The surface that the nanobody covered on its target, a thioredoxin-like fold domain-containing protein, was mostly helical, with neighbouring loops and a mixture of hydrophobic and charged side chains. All structures and outcomes here were computed, with binding predicted from a model's assessment of the interface and never measured.

Target sequence: MKQTSKNTPLITRRAFVGAGAASAAFSILPTGALHADDMLENALSPRVIGNADAPIHVAEYYSMTCGHCADFHNNTYPKVKAKLIDEGIVRFELRPFPLDGLALRAHALVRAVPETKFFPLVKMLLAKQPVWARAADPVAELQKMARLAGIGTDEFNGIMQNRPLLEGIVNQRQKGIDQWRISSTPSFVVNDDSVLAGNMSYEEFAEALSAYGA

Starting nanobody: QVQLVESGGALVQPGGSLRLSCAASGFTDDILYMRWYRQAPGKEREWVAAIYSYTGTKTYEDSVKGRFTISRDDARNTVYLQMNSLKPEDTAVYYCAANLWDDAGGLILDENYQHWGQGTQVTVSS

In silico complex, binder last:
């Protein structure tokens, strides 16, 4: 076998340079490893909708298995989107606050997809929450939902076993507890200033935001 | 039975250093993360530092950043808190806590299900 440039592997009693090319050029980092690091960083990045210049930032701590979160997103959020987000008044962020291991898995699923699919997939899962979250085998039902969104079996299983992603999501939950004393879902942090706890109607939501110039 | 035992608490002068240990036993499942908490007299328990088991990610409460370091020795199932530049406001009972990953599909994230040690006293006074 040819001796490589950069010369000098680790197997010498004399001190010489370990030529990274023998080991490193032909042990070059796989594109997949760099891709996996980028995907993890993106999966843990903020999930925000609305104009970046909106004067009000609302961050919701939510759990995918929380019934009140499903109710807010099914019955209140459509008006919030139409009247506040789309009108450039509110920039809206979703932050994970899984209440249980099933919620943690659902949060991993929605964050592992391309960012443009995040909000549509959250909407679908919350709209169908009773179907999967209360099923006899909730993870199997979640997998069926994932398949409808184009996520195959191998990808789904990889997401469910992605320990760095799962730990990152738990850390984001923990930051909500530590920084904002979040103790229930849904909870809304407004302009990094105050916390609104609990499900609300659109009118209640808009009234609470009026203090911030909504 | 899961058991956490803290040690290393002592009386020290301001500016001094201590190293706390949290030895874990009885764990047969994956630990998701371990944290140090502290509770000063008359105050609520507050978190101090955390370390995640798989990634080794470390996080710190703002008032201890740069002074405290959390670390782990996997061979001994022990987590350490190195405390430097100690201040009187660091006086507290320090607790170690752990949350477990349950592969059976029930990860328990509720604080009521955390495993806690009995605590070790740190006193910083001149």
């Amino acid at each position: 076998m040819k001796q490589t440039s950069k010369n000098t592997p680790l197997i010498t009693r004399r001190a010489f340079v370990g030529a990274g090319a023998a080991s490193a050029a032909f042990s070059i980092l796989p594109t997949g490893a760099l891709h996996a690091d980028d995907m993890l960083e993106n999966a843990l990045s903020p999930r925000v909708i609305g104009n970046a210049d909106a004067p009000i930032h609302v961050a919701e701590y939510y759990s995918m298995t929380c019934g009140h979160c499903a109710d807010f997103h099914n019955n209140t959020y459509p008006k919030v989107k139409a009247k506040l987000i789309d009108e450039g008044i509110v920039r809206f962020e979703l932050r994970p606050f899984p209440l249980d291991g099933l919620a943690l898995r659902a949060h991993a699923l929605v964050r592992a997809v391309p960012e443009t699919k995040f909000f549509p997939l959250v909407k679908m899962l919350l709209a169908k929450q009773p179907v999967w979250a209360r099923a006899a085998d909730p993870v199997a039902e979640l997998q069926k939902m994932a398949r409808l969104a184009g996520i195959g079996t191998d990808e789904f299983n990889g997401i469910m076993q992605n320990r760095p992603l799962l730990e990152g999501i738990v850390n984001q939950r923990q930051k909500g507890i530590d920084q904002w004393r979040i103790s229930s879902t849904p909870s809304f942090v407004v302009n990094d200033d105050s916390v609104l706890a609990g499900n609300m109607s659109y009118e209640e939501f808009a009234e609470a935001l009026s203090a911030y110039g909504a | 039975q899961v058991q956490l035992v803290e040690s290393g608490g002592a009386l020290v002068q301001p500016g001094g250093s201590l190293r706390l240990s949290c030895a874990a036993s009885g764990f047969t499942d994956d630990i998701l993360y371990m944290r140090w908490y502290r509770q000063a007299p008359g105050k609520e328990r507050e978190w101090v530092a955390a370390i995640y088991s798989y990634t080794g990610t470390k996080t710190y409460e703002d008032s201890v950043k740069g002074r405290f370091t959390i670390s782990r020795d996997d061979a001994r199932n022990t987590v350490y808190l190195q405390m430097n530049s100690l201040k009187p406001e660091d006086t507290a009972v320090y607790y170690c806590a752990a949350n477990l990953w349950d592969d059976a599909g029930g990860l328990i994230l509720d604080e009521n299900y955390q495993h806690w040690g009995q605590g070790t006293q740190v006193t910083v006074s001149s």

Residues are numbered sequentially along each chain, without an antibody numbering scheme. In the starting model, which was the first working design, the binder's CDR1 set L32 and Y33 against target V170 and paired D30 with target R163. From CDR2, Y52, Y54 and T55 gathered around target E167. In CDR3, W101 lay against target L104 and L166, while L107 and L109 reached target G101 and R173, respectively. Framework residues R35 and W47 met target D178.

The first variant carried T55→L, and predicted affinity decreased. The binder's threonine had rested against target P164 and hydrogen-bonded to target E167 through both backbone and side chain. Leucine kept the packing and the backbone bond but had no hydroxyl to offer the carboxylate, a likely cost, and the binder moved on the target.

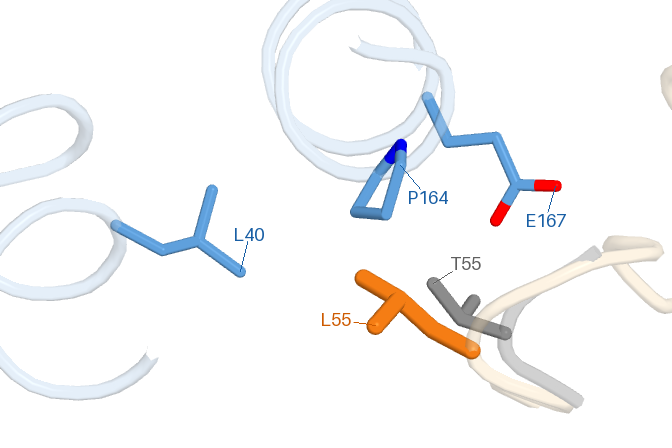
T55→L beside target L40, P164 and E167, with the old side chain in gray, the new one in orange and target residues in blue. Here and below, any dashes link polar atoms that lie close in one sampled model; the text follows the consensus of the predictions, so the two can differ.

Y33→W, T55→S, E111→F and Q114→L together scored below the working design. Binder W33 still lay against target V170, and F111 gained contacts with target P98, L99, D100, V170 and R173, while L114 made no lasting contact. However, S55 lost the packing against target P164, and in the altered pose binder R35 lost its salt bridge to target D178. Those losses may have outweighed the new packing.

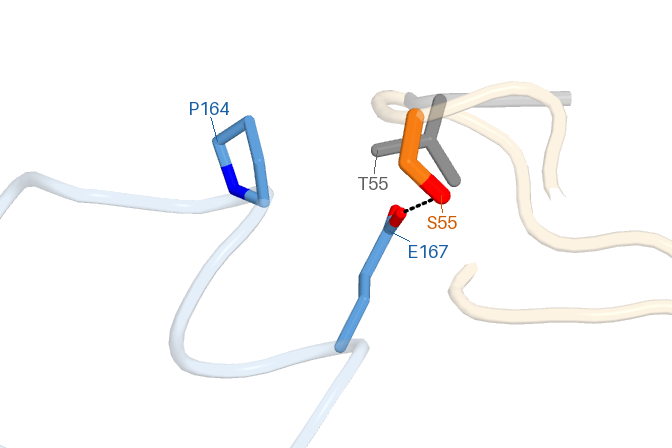
T55→S with target P164 and E167.

With L32→H, S53→D, T55→S and L109→R, predicted affinity was far lower. The binder could not be placed reliably, so its new contacts were unknown. Judging from the earlier pose, the aspartate would have sat near target E167 and the arginine near target R173. Repulsion between like charges was plausible at both sites, though no single replacement could be blamed.

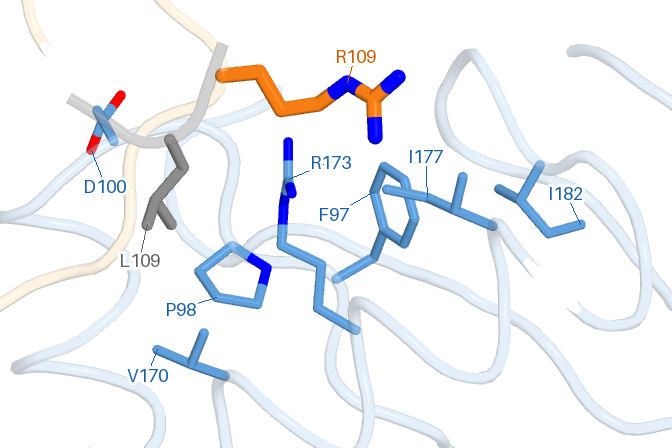
L109→R, with the variant laid onto the earlier design's pose, among target residues including P98, D100, V170 and R173.

L109→G in CDR3 came out behind in the prediction. Leucine had packed against target P98 and R173, with a backbone hydrogen bond to the latter, whereas glycine only grazed R173. The binder shifted and its I108 met target D100, which apparently did not make up for the missing hydrophobic side chain.

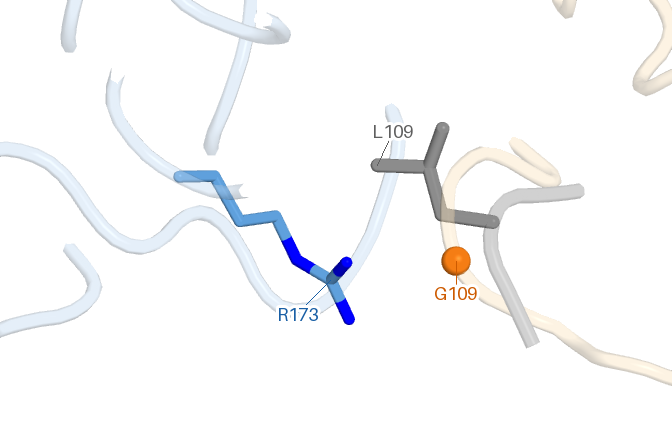
L109→G near target R173, with the old binder laid onto the new pose.

On its own, T55→S was expected to reduce affinity. Serine preserved both the backbone and side-chain hydrogen bonds to target E167, but the contact with target P164 disappeared and the pose changed. Read alongside the leucine variant, this suggested that threonine did two jobs, bonding through its hydroxyl and fitting against the proline ring with its methyl group.

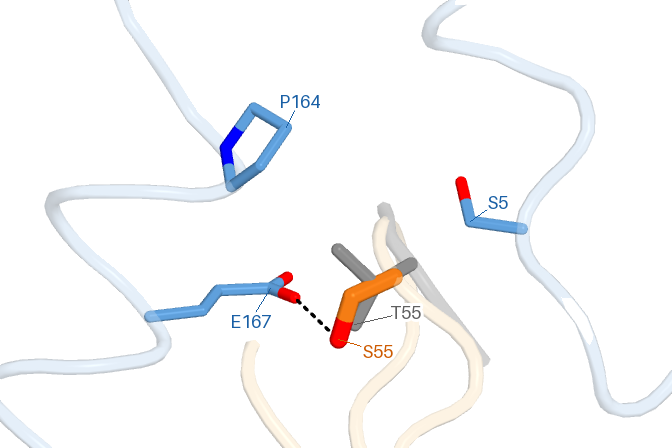
T55→S with target S5, P164 and E167.

A variant combining Y33→E, T59→S, L107→T and L109→M scored far below the working design. It gave no dependable model of the complex. Beforehand, binder Y33, L107 and L109 had rested on target V170, L104 and P98, respectively, and T59 had only skimmed target N171. Putting a charged and a polar residue at hydrophobic contacts may have hurt, but the four effects could not be separated.

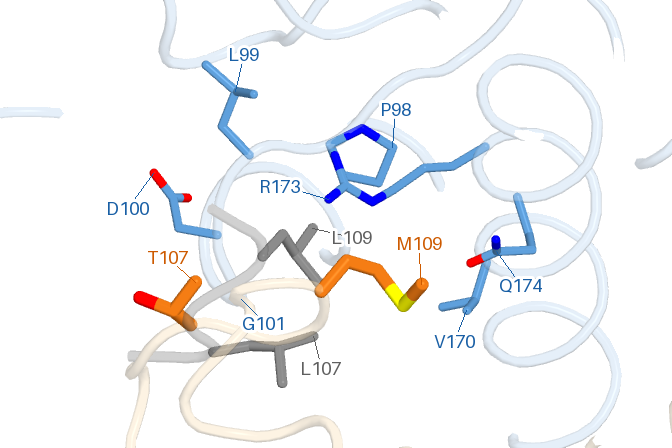
L109→M and L107→T among target residues including P98, G101, V170 and R173.

After L109→D, predicted affinity was lower. The binder's aspartate formed a salt bridge with target R173 in a shifted pose, giving up leucine's packing against target P98 and R173 as well as the backbone hydrogen bond. As with glycine, the loss of nonpolar bulk seemed to matter, and a complementary charge was not enough to offset it.

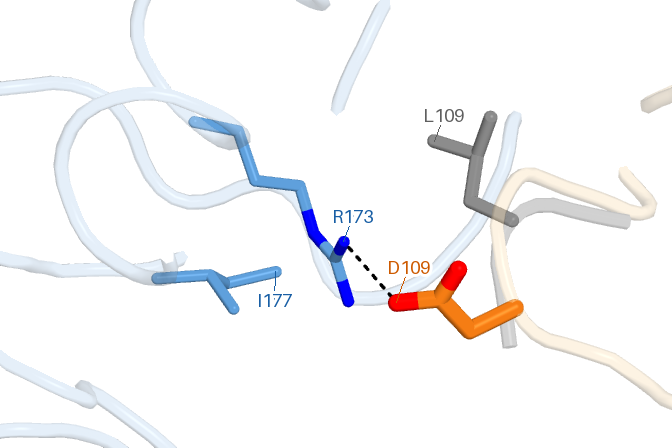
L109→D near target R173 and I177, with the old binder laid onto the new pose.

The CDR3 replacement W101→L decreased predicted affinity. Tryptophan had spanned target L104 and L166, while the smaller leucine touched target R163 instead. The binder moved, and its framework lost both the R35 salt bridge and the W47 hydrogen bond to target D178. The broad indole ring therefore probably helped to seat the whole nanobody, beyond covering its own hydrophobic patch.

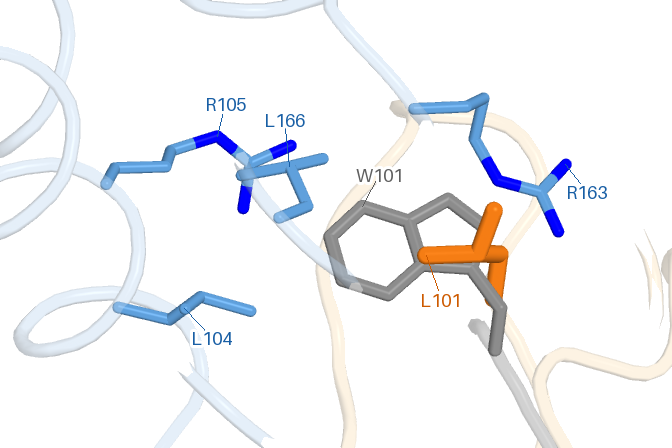
W101→L with target L104, R105, R163 and L166.

A variant combining S53→F, A104→D, E111→M and N112→D came out ahead in the prediction and became the working design. Binder F53 only brushed target E167, as serine had, and the three CDR3 positions had no persistent contact before or after. The pose shifted, taking binder L32 off target V170 and breaking the salt bridge from binder R35 to target D178. The contacts did not explain the gain, and all four replacements were carried forward together.

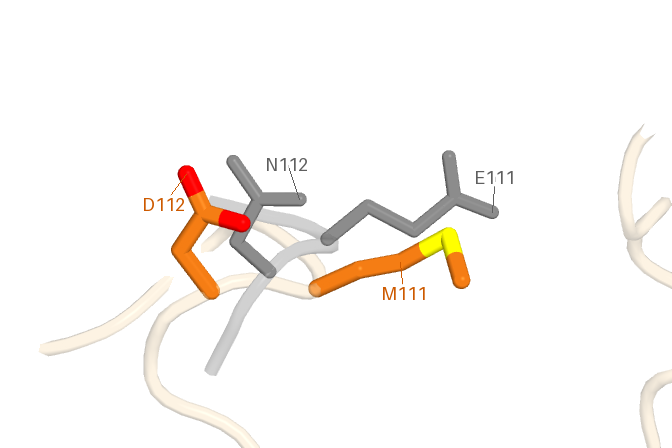
E111→M and N112→D, with no target residue close enough to be drawn.

With K58→I in CDR2, predicted affinity increased, and the replacement was kept. Neither lysine nor isoleucine held on to the target. Elsewhere, binder Y52 gained a hydrogen bond to target N171, binder L109 paired its backbone with that of target G101, and binder M111 gained a backbone hydrogen bond to target R173. The benefit thus appeared indirect, perhaps arising from how the binding loops were supported.

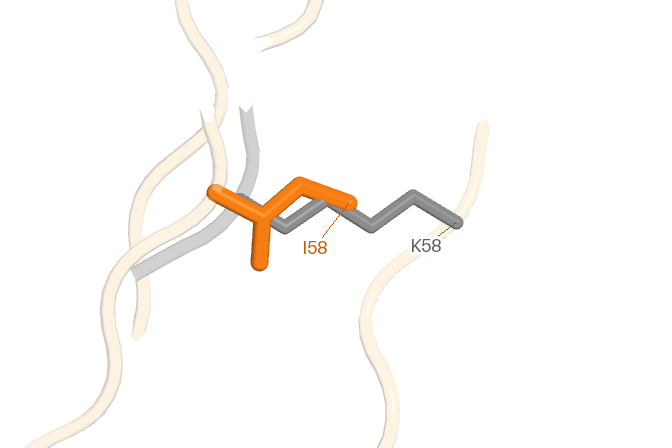
K58→I, with the old binder laid onto the new pose and no target residue near enough to show.

L107→I left predicted affinity essentially unchanged, so leucine stayed. In the working design, binder L107 lay against target L102 and V139 and shared a main-chain hydrogen bond with L102. Isoleucine settled against target R105 as the pose changed. This part of CDR3 seemed able to trade one set of contacts for another of similar worth.

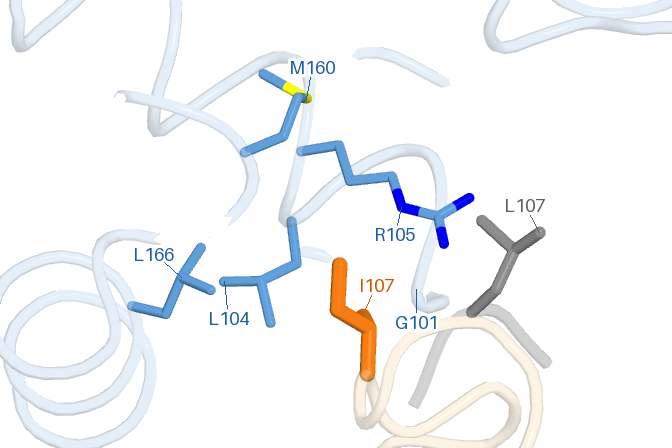
L107→I near target G101, L104, R105, M160 and L166, with the old binder laid onto the new pose.

Together, I31→S, F53→H, T55→N and W101→Y were expected to reduce affinity greatly. No trustworthy placement of the binder emerged. The variant altered both T55, with its fit to target P164 and E167, and W101, which by then covered target L104, R163 and L166. Both positions had been sensitive on their own, making them reasonable suspects. Binder I31 had no regular contact and F53 only marginal ones, but neither could be ruled out.

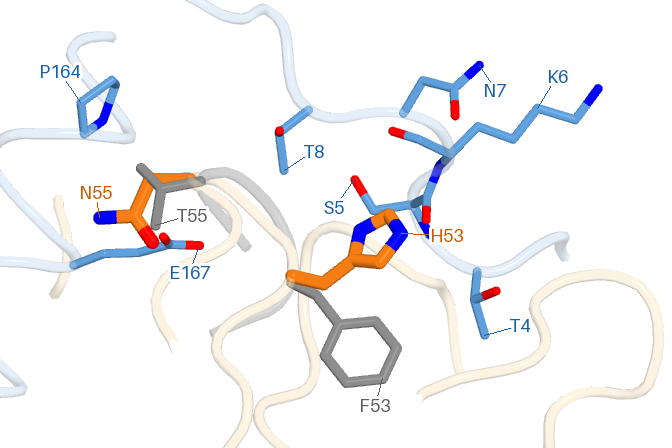
T55→N and F53→H, with the variant laid onto the earlier design's pose, near target T4 through T8, P164 and E167.

The single CDR2 replacement Y52→V fell far behind in the prediction. Tyrosine had stretched across target E167, V170 and N171 and hydrogen-bonded to N171. With valine, the binding pose was too uncertain to interpret. A short, branched side chain has neither the ring's reach nor its hydroxyl, which probably accounted for the size of the loss.

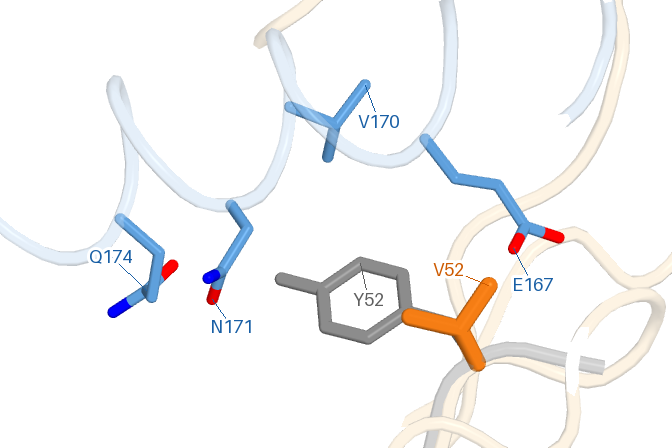
Y52→V, with the variant laid onto the earlier design's pose, beside target E167, V170, N171 and Q174.

L109→S scored below the working design. Leucine's main-chain hydrogen bond with target G101 gave way to a faint contact between serine and target D100. Binder I108 took over the bond to G101 and binder L32 met target E167, but binder M111 lost its backbone bond to target R173. Leucine may have helped to shape CDR3 even when its own contact ran through the backbone.

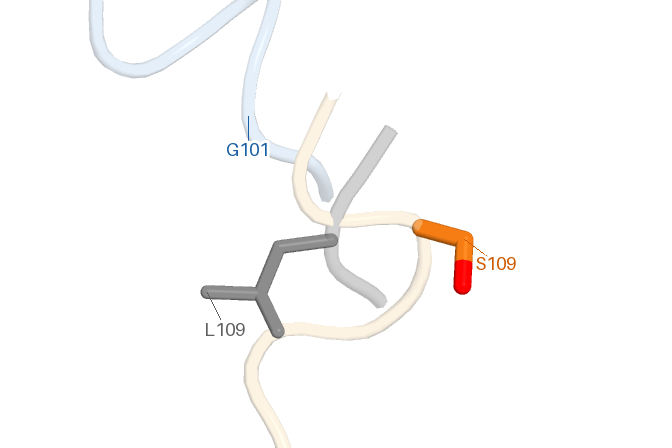
L109→S beside target G101.

Predicted affinity decreased with F53→S, a return to the starting residue. Phenylalanine had made only glancing contact with target T4 and E167, and serine did likewise with target L10 and E167 in a shifted pose. This isolated one of the four replacements adopted earlier and supported keeping F53, although such faint contacts did not reveal why.

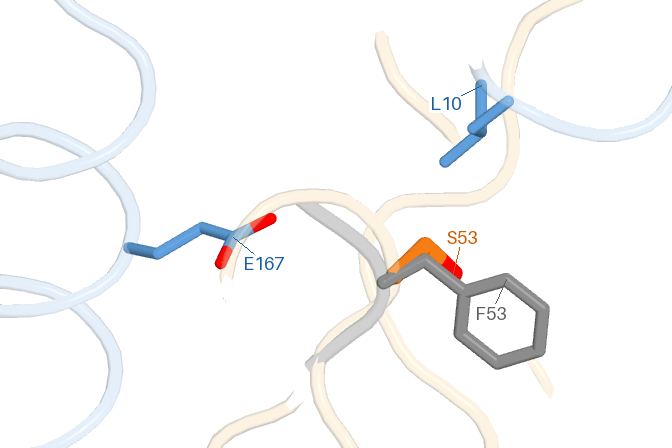
F53→S near target L10 and E167, with the old binder laid onto the new pose.

N99→K in CDR3 was expected to enhance affinity and entered the working design. Neither residue had a stable contact with the target. The binder shifted and its R35 lost a hydrogen bond to target Q174, so the contacts offered no direct explanation. An effect on the conformation of the loop was one possibility.

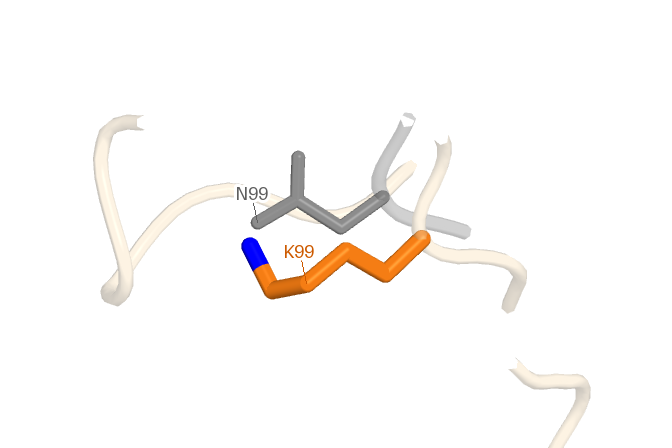
N99→K, with no target residue close enough to be drawn.

That variant was the best design overall. It carried S53→F, K58→I, N99→K, A104→D, E111→M and N112→D, its interface was modelled with confidence, and its predicted affinity was far higher than that of the starting nanobody.

Final sequence: QVQLVESGGALVQPGGSLRLSCAASGFTDDILYMRWYRQAPGKEREWVAAIYFYTGTITYEDSVKGRFTISRDDARNTVYLQMNSLKPEDTAVYYCAAKLWDDDGGLILDMDYQHWGQGTQVTVSS

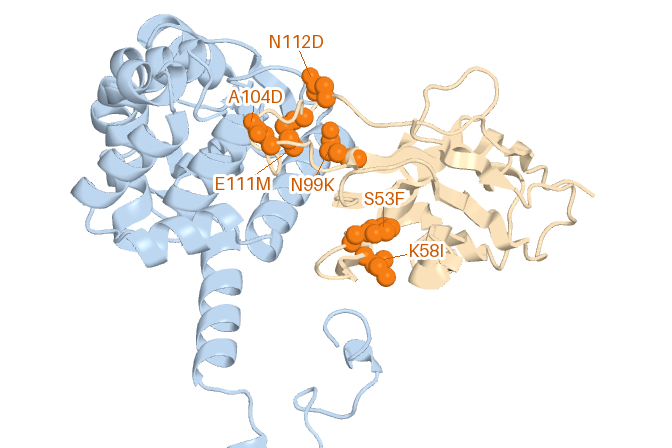
The whole final complex, with the target in pale blue, the binder in pale orange and the side chains that differ from the start as orange spheres.

Against this target, the predictions favored large aromatic side chains at two binder positions: Y52 across target E167, V170 and N171, and W101 over target L104, R163 and L166. At binder position 55 they favored threonine, which could both bond to target E167 and fit against target P164, next to the ring of binder Y54. In CDR3, leucine was preferred at 109, while leucine or isoleucine served at 107. In the final model, this stretch paired its backbone with target G101 and L102.

That model also placed the binder's hydrophobic L32, Y33 and M111 around target V170, with M111 extending to target P98, L99, D100 and R173. Salt bridges joined binder D30, E44 and D112 to target R163, R181 and R173, respectively, and binder R35 to target D178, though none of these residues was tested alone. The predictions further favored F53, I58 and K99 in the binder despite little or no direct contact. They argued against shrinking Y52 or W101, giving up either the hydroxyl or the methyl of T55, and putting glycine, serine or aspartate at binder position 109, even in exchange for a new salt bridge.